Nanobody design against an archaeal cupin

This site on an archaeal Cupin type-2 domain-containing protein posed a problem of mixed chemistry: aromatic and aliphatic side chains lay among acids, arginines and exposed loop backbone. A nanobody had to cover the greasy parts while accommodating their polar neighbors. All structures and changes in binding described here came from computation, not experiment.

Target sequence: MRTDTEVYNVNDILEIMSKDGDWCCTFLQSRSMDAGVLRLKPGEDDPQSPHVNDEIYYIIKGDGFITIEGKDVPIKEGSVIFVPAKAKHKFHSNTKELIALYIFAGRDEDITS

Starting nanobody: QVQLQESGGGLVQAGGSLRLSCAASGSILRIPAMGWYRQAPGKEREQVAGIDRFGDTIYADSVKGRFTISRDNDTVYLQMNSLKPEDTAVYYCAASHFPDPGLPPGKVYWGQGTQVTVSS

The predicted pose of the binder on its target:
Amino acid sequence: MRTDTEVYNVNDILEIMSKDGDWCCTFLQSRSMDAGVLRLKPGEDDPQSPHVNDEIYYIIKGDGFITIEGKDVPIKEGSVIFVPAKAKHKFHSNTKELIALYIFAGRDEDITS
Amino acid sequence: QVQLQESGGGLVQAGGSLRLSCAASGSILRIPAMGWYRQAPGKEREQVAGIDRFGDTIYADSVKGRFTISRDNDTVYLQMNSLKPEDTAVYYCAASHFPDPGLPPGKVYWGQGTQVTVSS
């Protein structure tokens, strides 16, 4: 459950992910968004499907590529990536651990109600 | 640490309907995405349907128009109508901490499965 106001530290989230063996952790859920951290080791498949709504990624650590609708775009620490609704996308070709913050929007219907 | 418990499987004649349900427990937050997979004897496990916390859904082409996924908090349902013998399989509930209704199979929590058998 979302608290009213919360400050998070990515290193704390990553520690939880390591203990649980998870590739991702959604740590914040509001009416209009889910936010979390993902971690992909080199050679690990990014199994994502197109999401119905808009997404933002912020690259916390690592480098590599993201394919968006068939076009490869280089990314690195500090990259901010907007993936519009329904776009196919996949992170790949990271030679080191790739860590990203993700923010997934909810549906417009939920936001306006 | 998420635990999933399926119910609602069974034997049904072709053209009939079944409703599967699955309750998740052990998560502090709402499960970001839940769904259903199935595995017929001698075949690979395939995704049937998925749903995220916002109600966004996806379906396998083979079940579109016949199956409906829905969700109430951390309980997910699969309404299966117009069942065919080829729908015979073990159906697995799946849950993911990632908010993607595509539920990648190597990164999810699984239930123990419930058998659905459709007789001709």

Numbering runs sequentially along each chain, without an antibody scheme. Each step was compared with the template, the best design up to then. Substituted residues are the nanobody's, and their contact partners are the target's.

The first step combined Arg30 to Gln in CDR1 with Arg53 to Ser in CDR2. Arg30's backbone had hydrogen-bonded to target Gln29, while Arg53 had touched Gln29, bonded to the Ser30 and Met33 backbone and formed a salt bridge with Asp34. The pair was predicted to be harmless, but no improvement, so the template stayed. Gln30 kept the backbone bond and Ser53 hydrogen-bonded to Asp34, suggesting that the salt bridge was dispensable.

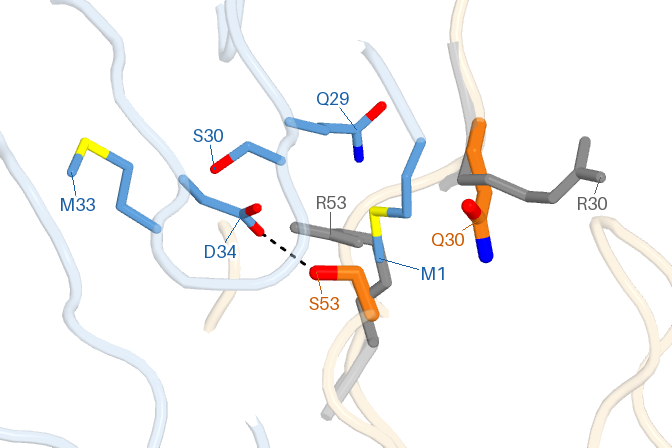
Arg30 to Gln and Arg53 to Ser near target Gln29 and Asp34, with old side chains gray, new ones orange and target residues blue. Each close-up shows one of several predicted models, with close polar atoms joined by dashes; only those that persist from model to model count as bonds in the text.

Next came Pro104 to Asp, at a CDR3 residue that had rested against target Pro47. This was predicted to diminish binding and was dropped. No reliable pose emerged, though losing a rigid, nonpolar ring may have been the cause.

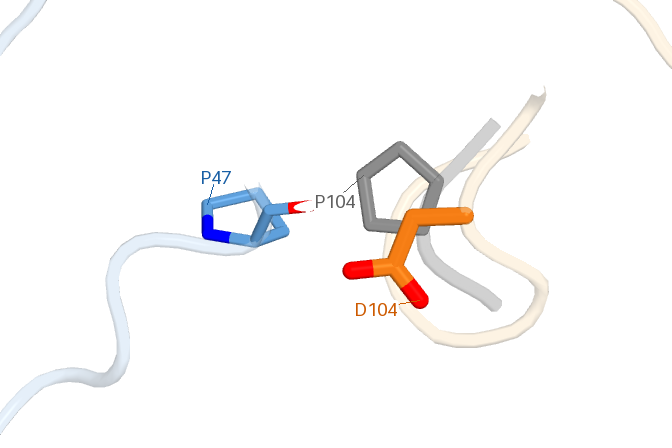
Pro104 to Asp beside target Pro47.

Asp56 to Asn, Asp100 to Asn and Pro105 to Glu were made together. Asp56 had contacted target Val52 and Asn53 and paired with Arg107, Asp100 had bonded to the Ser49 backbone, and Pro105 had no lasting partner. Predicted to boost binding, the set became the template. Asn56 kept only Val52, whereas Asn100 added a bond to the Ser49 side chain and packed against His51. An amide, which can donate hydrogen bonds, may have suited that loop better, although the credit could not be divided.

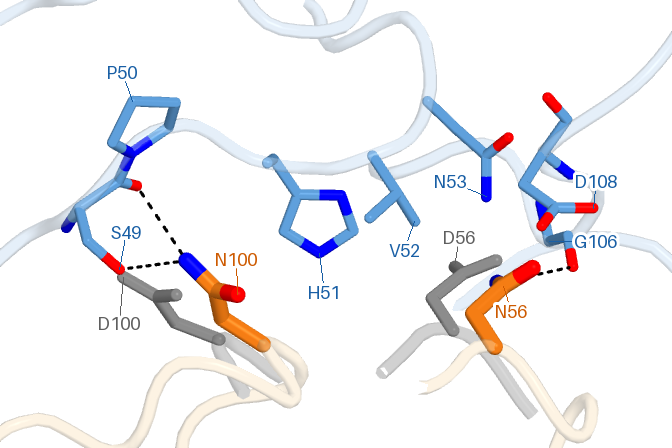
Asp56 to Asn and Asp100 to Asn along target Ser49 to Asn53.

Leu29 to Tyr altered a CDR1 residue that had lain against target Phe27 and Gln29. It was predicted to stabilize the complex and was kept. Tyr29 packed on Cys25 and Phe27, and the nanobody's Gln1 and His97 gained bonds to Asp20 and Asp22, respectively. The broader ring probably covered this nonpolar strand surface better.

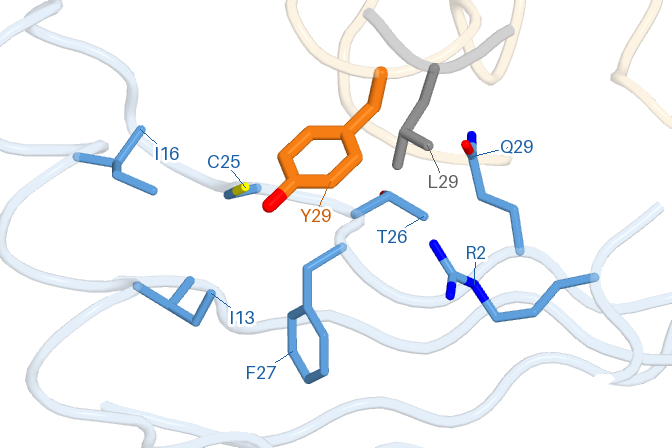
Leu29 to Tyr near target Cys25 and Phe27.

The following step joined Gly55 to Phe, His97 to Lys and Phe98 to Leu. Gly55 had only grazed the target, His97 had contacted Asp22, Cys24 and Thr26, and Phe98 had sat among Trp23, Cys24, Gln48, Tyr102 and Phe104. The combination was predicted to be harmful and was discarded. Lys97 formed salt bridges with Asp20 and Asp22 but left Cys24, Leu98 kept the same neighbors, and Phe55 merely brushed Arg107. Leucine may have filled the aromatic pocket less well.

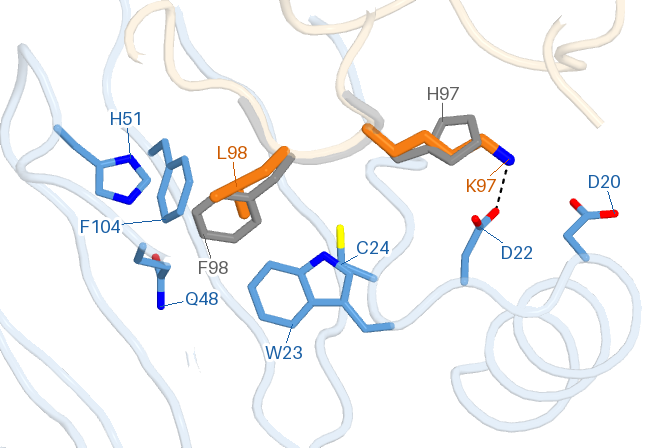
His97 to Lys and Phe98 to Leu near target Asp20, Asp22, Trp23 and Phe104.

Asn56 to Arg replaced a residue that had touched only target Val52. The prediction was that it would greatly destabilize the complex, and Asn stayed. Arg56 did gain hydrogen bonds to Asn53 and the Ala105 and Gly106 backbone, so the contacts explained little. A long cation near target Arg107 may have been costly.

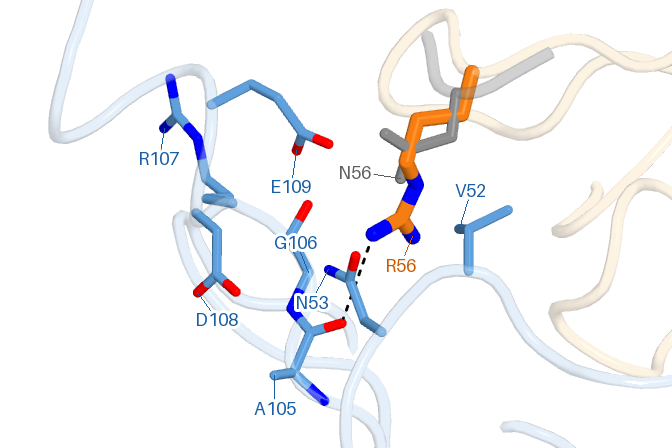
Asn56 to Arg near target Val52, Asn53 and Arg107.

Tyr29 to Leu and Asn56 to Asp were then tried with Gly102 to Glu. Tyr29 had covered target Cys25 and Phe27, Asn56 had touched Val52, and Gly102's backbone had bonded to Ser49. Together they were predicted to diminish binding and were set aside. Asp56 regained its salt bridge to Arg107 and Glu102 bonded to Ser49, but Leu29 lost Cys25. Undoing the tyrosine plausibly accounted for part of the decline.

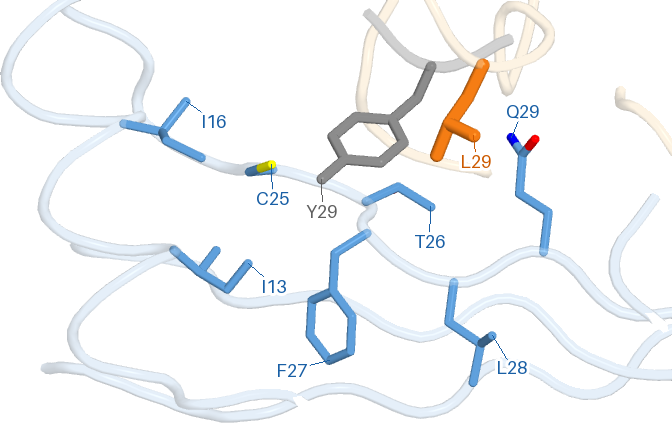
Tyr29 to Leu near target Cys25, Phe27 and Gln29.

Arg53 to Ser returned, paired with Gly102 to Arg. Arg53 had reached target Gln29, Ser30, Met33 and Asp34, and Gly102 had bonded to Ser49. This step was predicted to be advantageous, and both substitutions entered the template. Ser53 held Gln29 and Asp34, Arg102 leaned on Ser49, and the nanobody's Ile28 and Tyr29 reached Ile16 and Ile13, respectively. Closer seating of CDR1 against that helix may have helped, but neither substitution was tested alone.

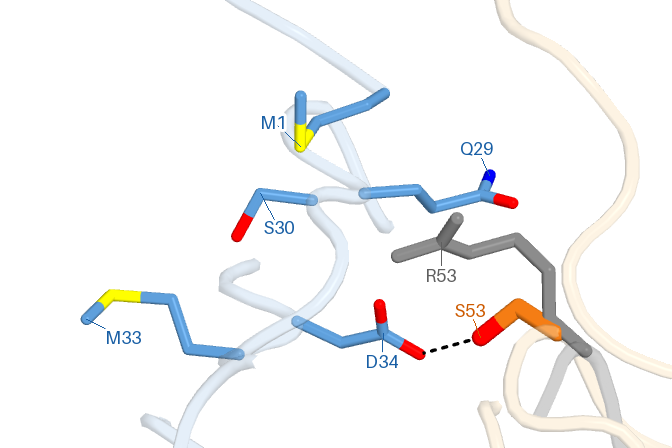
Arg53 to Ser near target Gln29 and Asp34.

Arg30 to Lys accompanied Pro101 to Asn. Arg30 had packed against target Gln29 and bonded to it through both backbone and side chain, while Pro101 had no stable contact. The pair was predicted to be helpful and was carried forward. Lys30 retained the packing and backbone bond, and Asn101 found no steady partner, leaving the gain unexplained.

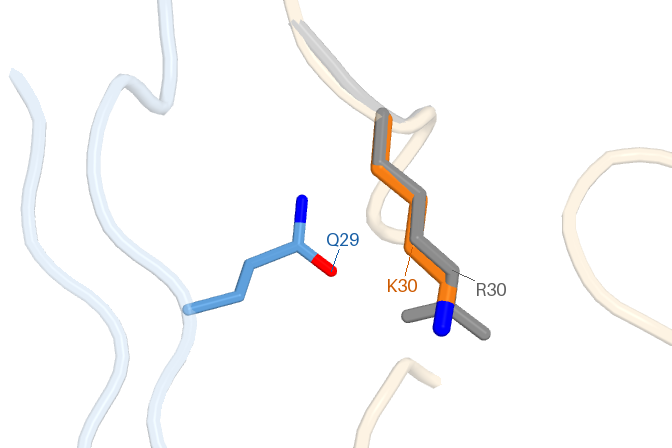
Arg30 to Lys beside target Gln29.

Another step coupled Tyr29 to Leu with Phe98 to Trp. Tyr29 now spanned target Ile13, Ile16, Cys25 and Phe27, and Phe98 occupied the pocket lined by Trp23, Tyr102 and Phe104. Predicted to be damaging, the pair was not kept. Trp98 additionally reached Leu38, but Leu29 only skimmed the strand and the nanobody's Ile28 left Ile16. Poorer CDR1 packing could have explained this, so tryptophan's own effect remained uncertain.

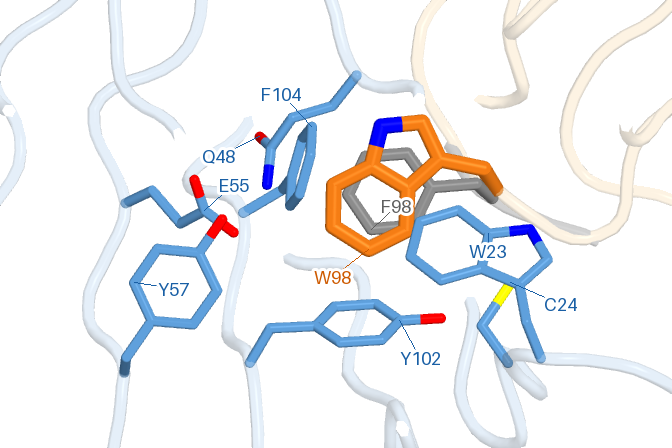
Phe98 to Trp among target Trp23, Tyr102 and Phe104.

Tyr29 to Leu was also combined with Ser53 to Gly and Asn100 to Asp. Tyr29 had bridged the target's helix and strand, Ser53 had bonded to Asp34, and Asn100 to the Ser49 and Pro50 backbone. These were predicted to diminish binding sharply, and the template stood. Leu29 held only Ile16 and Cys25, Gly53 lost Asp34, and Asp100 traded its backbone bonds for one to His51. Losses in all three CDRs probably added up.

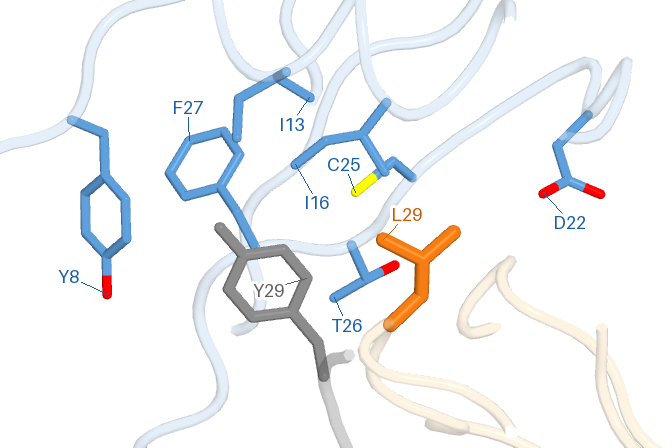
Tyr29 to Leu near target Ile13, Ile16, Cys25 and Phe27.

Ile31 to Pro and Pro32 to Val shifted a proline within CDR1, where Ile31 had brushed target Gln29 and Pro32 had packed on Thr26. The shift was predicted to be very harmful and was rejected. The variant could not be placed with confidence, perhaps because the loop's shape had changed.

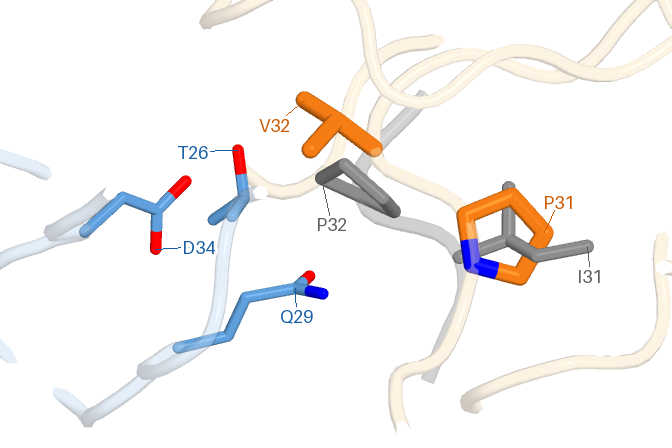
Ile31 to Pro and Pro32 to Val near target Thr26 and Gln29.

Phe54 to Ser was paired with Pro99 to Met. Phe54 had lain across target Arg31 through Asp34, Ala105 and Gly106, and Pro99 against Asp34, Tyr102 and Phe104. Binding was predicted to diminish greatly, so neither was retained. No dependable pose was found, and the loss of either ring's packing could have been responsible.

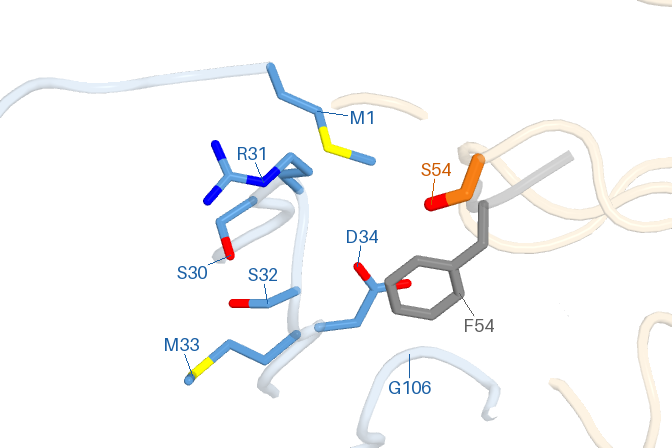
Phe54 to Ser, laid onto the template's pose, near target Arg31 to Asp34 and Gly106.

Ile31 to Tyr, Pro32 to Ile and Phe98 to Leu changed residues that had, respectively, grazed target Gln29, touched Thr26 and filled the aromatic pocket. The set was predicted to destabilize the complex severely and was abandoned. Its pose was uncertain, but both variants lacking Pro32 had now fared badly, hinting that this part of CDR1 supported the loop's shape.

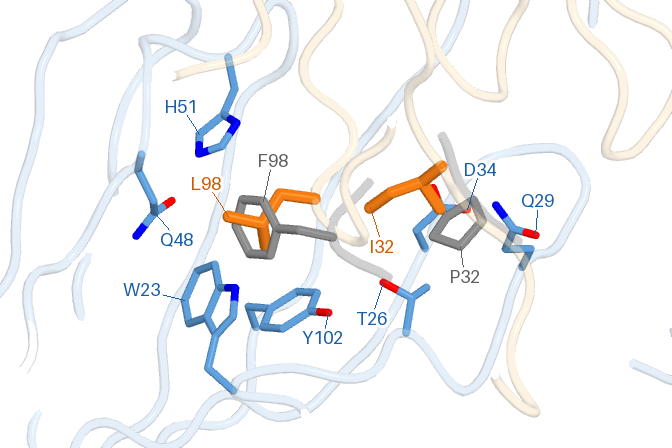
Pro32 to Ile and Phe98 to Leu near target Thr26, Trp23 and Tyr102.

Asn56 to Asp was then tested with His97 to Leu. Asn56 had touched target Val52 and bonded to Arg107, while His97 had bonded to Asp22 and Thr26 and packed on Cys24. The step was predicted to be damaging and was not adopted. Asp56 formed a salt bridge with Arg107 but sat near Asp110, and Leu97 lost Cys24 and the Asp22 bond. Repulsion or the lost contacts may have outweighed the bridge.

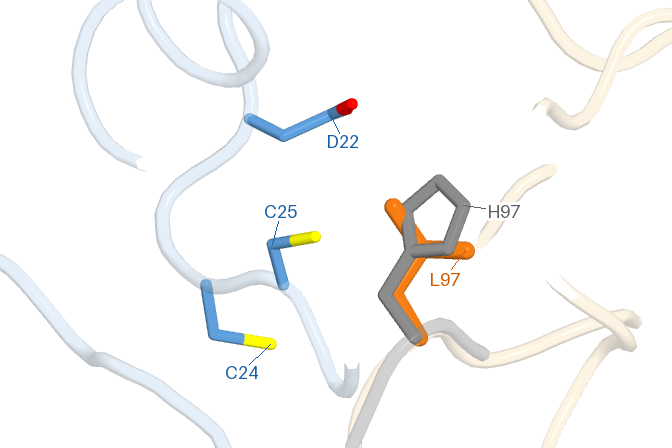
His97 to Leu near target Asp22 and Cys24.

Asn100 to Phe replaced the amide that had bonded to the backbone of target Ser49 and Pro50 and touched His51. This substitution was predicted to be highly damaging, and Asn remained. Phe100 kept only His51, suggesting that the loop needed a hydrogen-bonding partner more than nonpolar bulk.

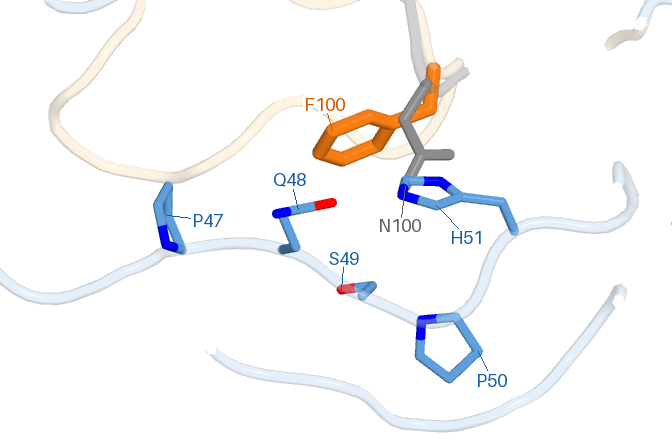
Asn100 to Phe beside target Ser49, Pro50 and His51.

The best design was the template reached with Arg30 to Lys and Pro101 to Asn, which also carried Tyr29, Ser53, Asn56, Asn100, Arg102 and Glu105. It was predicted to bind far better than the starting nanobody, with a confidently modelled interface.

Final nanobody: QVQLQESGGGLVQAGGSLRLSCAASGSIYKIPAMGWYRQAPGKEREQVAGIDSFGNTIYADSVKGRFTISRDNDTVYLQMNSLKPEDTAVYYCAASHFPNNRLPEGKVYWGQGTQVTVSS

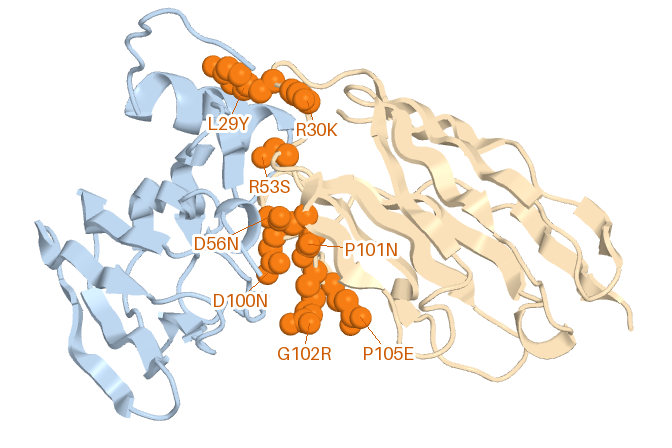
The final complex, with the target pale blue, the nanobody pale orange and side chains that differ from the start as orange spheres.

The predictions favored a broad aromatic at nanobody position 29, covering target Ile13, Ile16, Cys25 and Phe27, and a compact amide at 100, bonding to the Ser49 and Pro50 backbone. Asparagine also suited position 56, near target Val52 and Arg107, and serine at 53 sufficed for Asp34. They supported keeping the nanobody's Pro104 and, on evidence from combined substitutions only, Phe98 and Pro99 against target Tyr102 and Phe104, Phe54 across the Arg31 to Asp34 stretch, His97 beside Asp22, and Ile31 and Pro32 in CDR1. They disfavored leucine at 29, arginine at 56, phenylalanine at 100 and aspartate at 104, and no variant that gained a salt bridge was predicted to improve binding.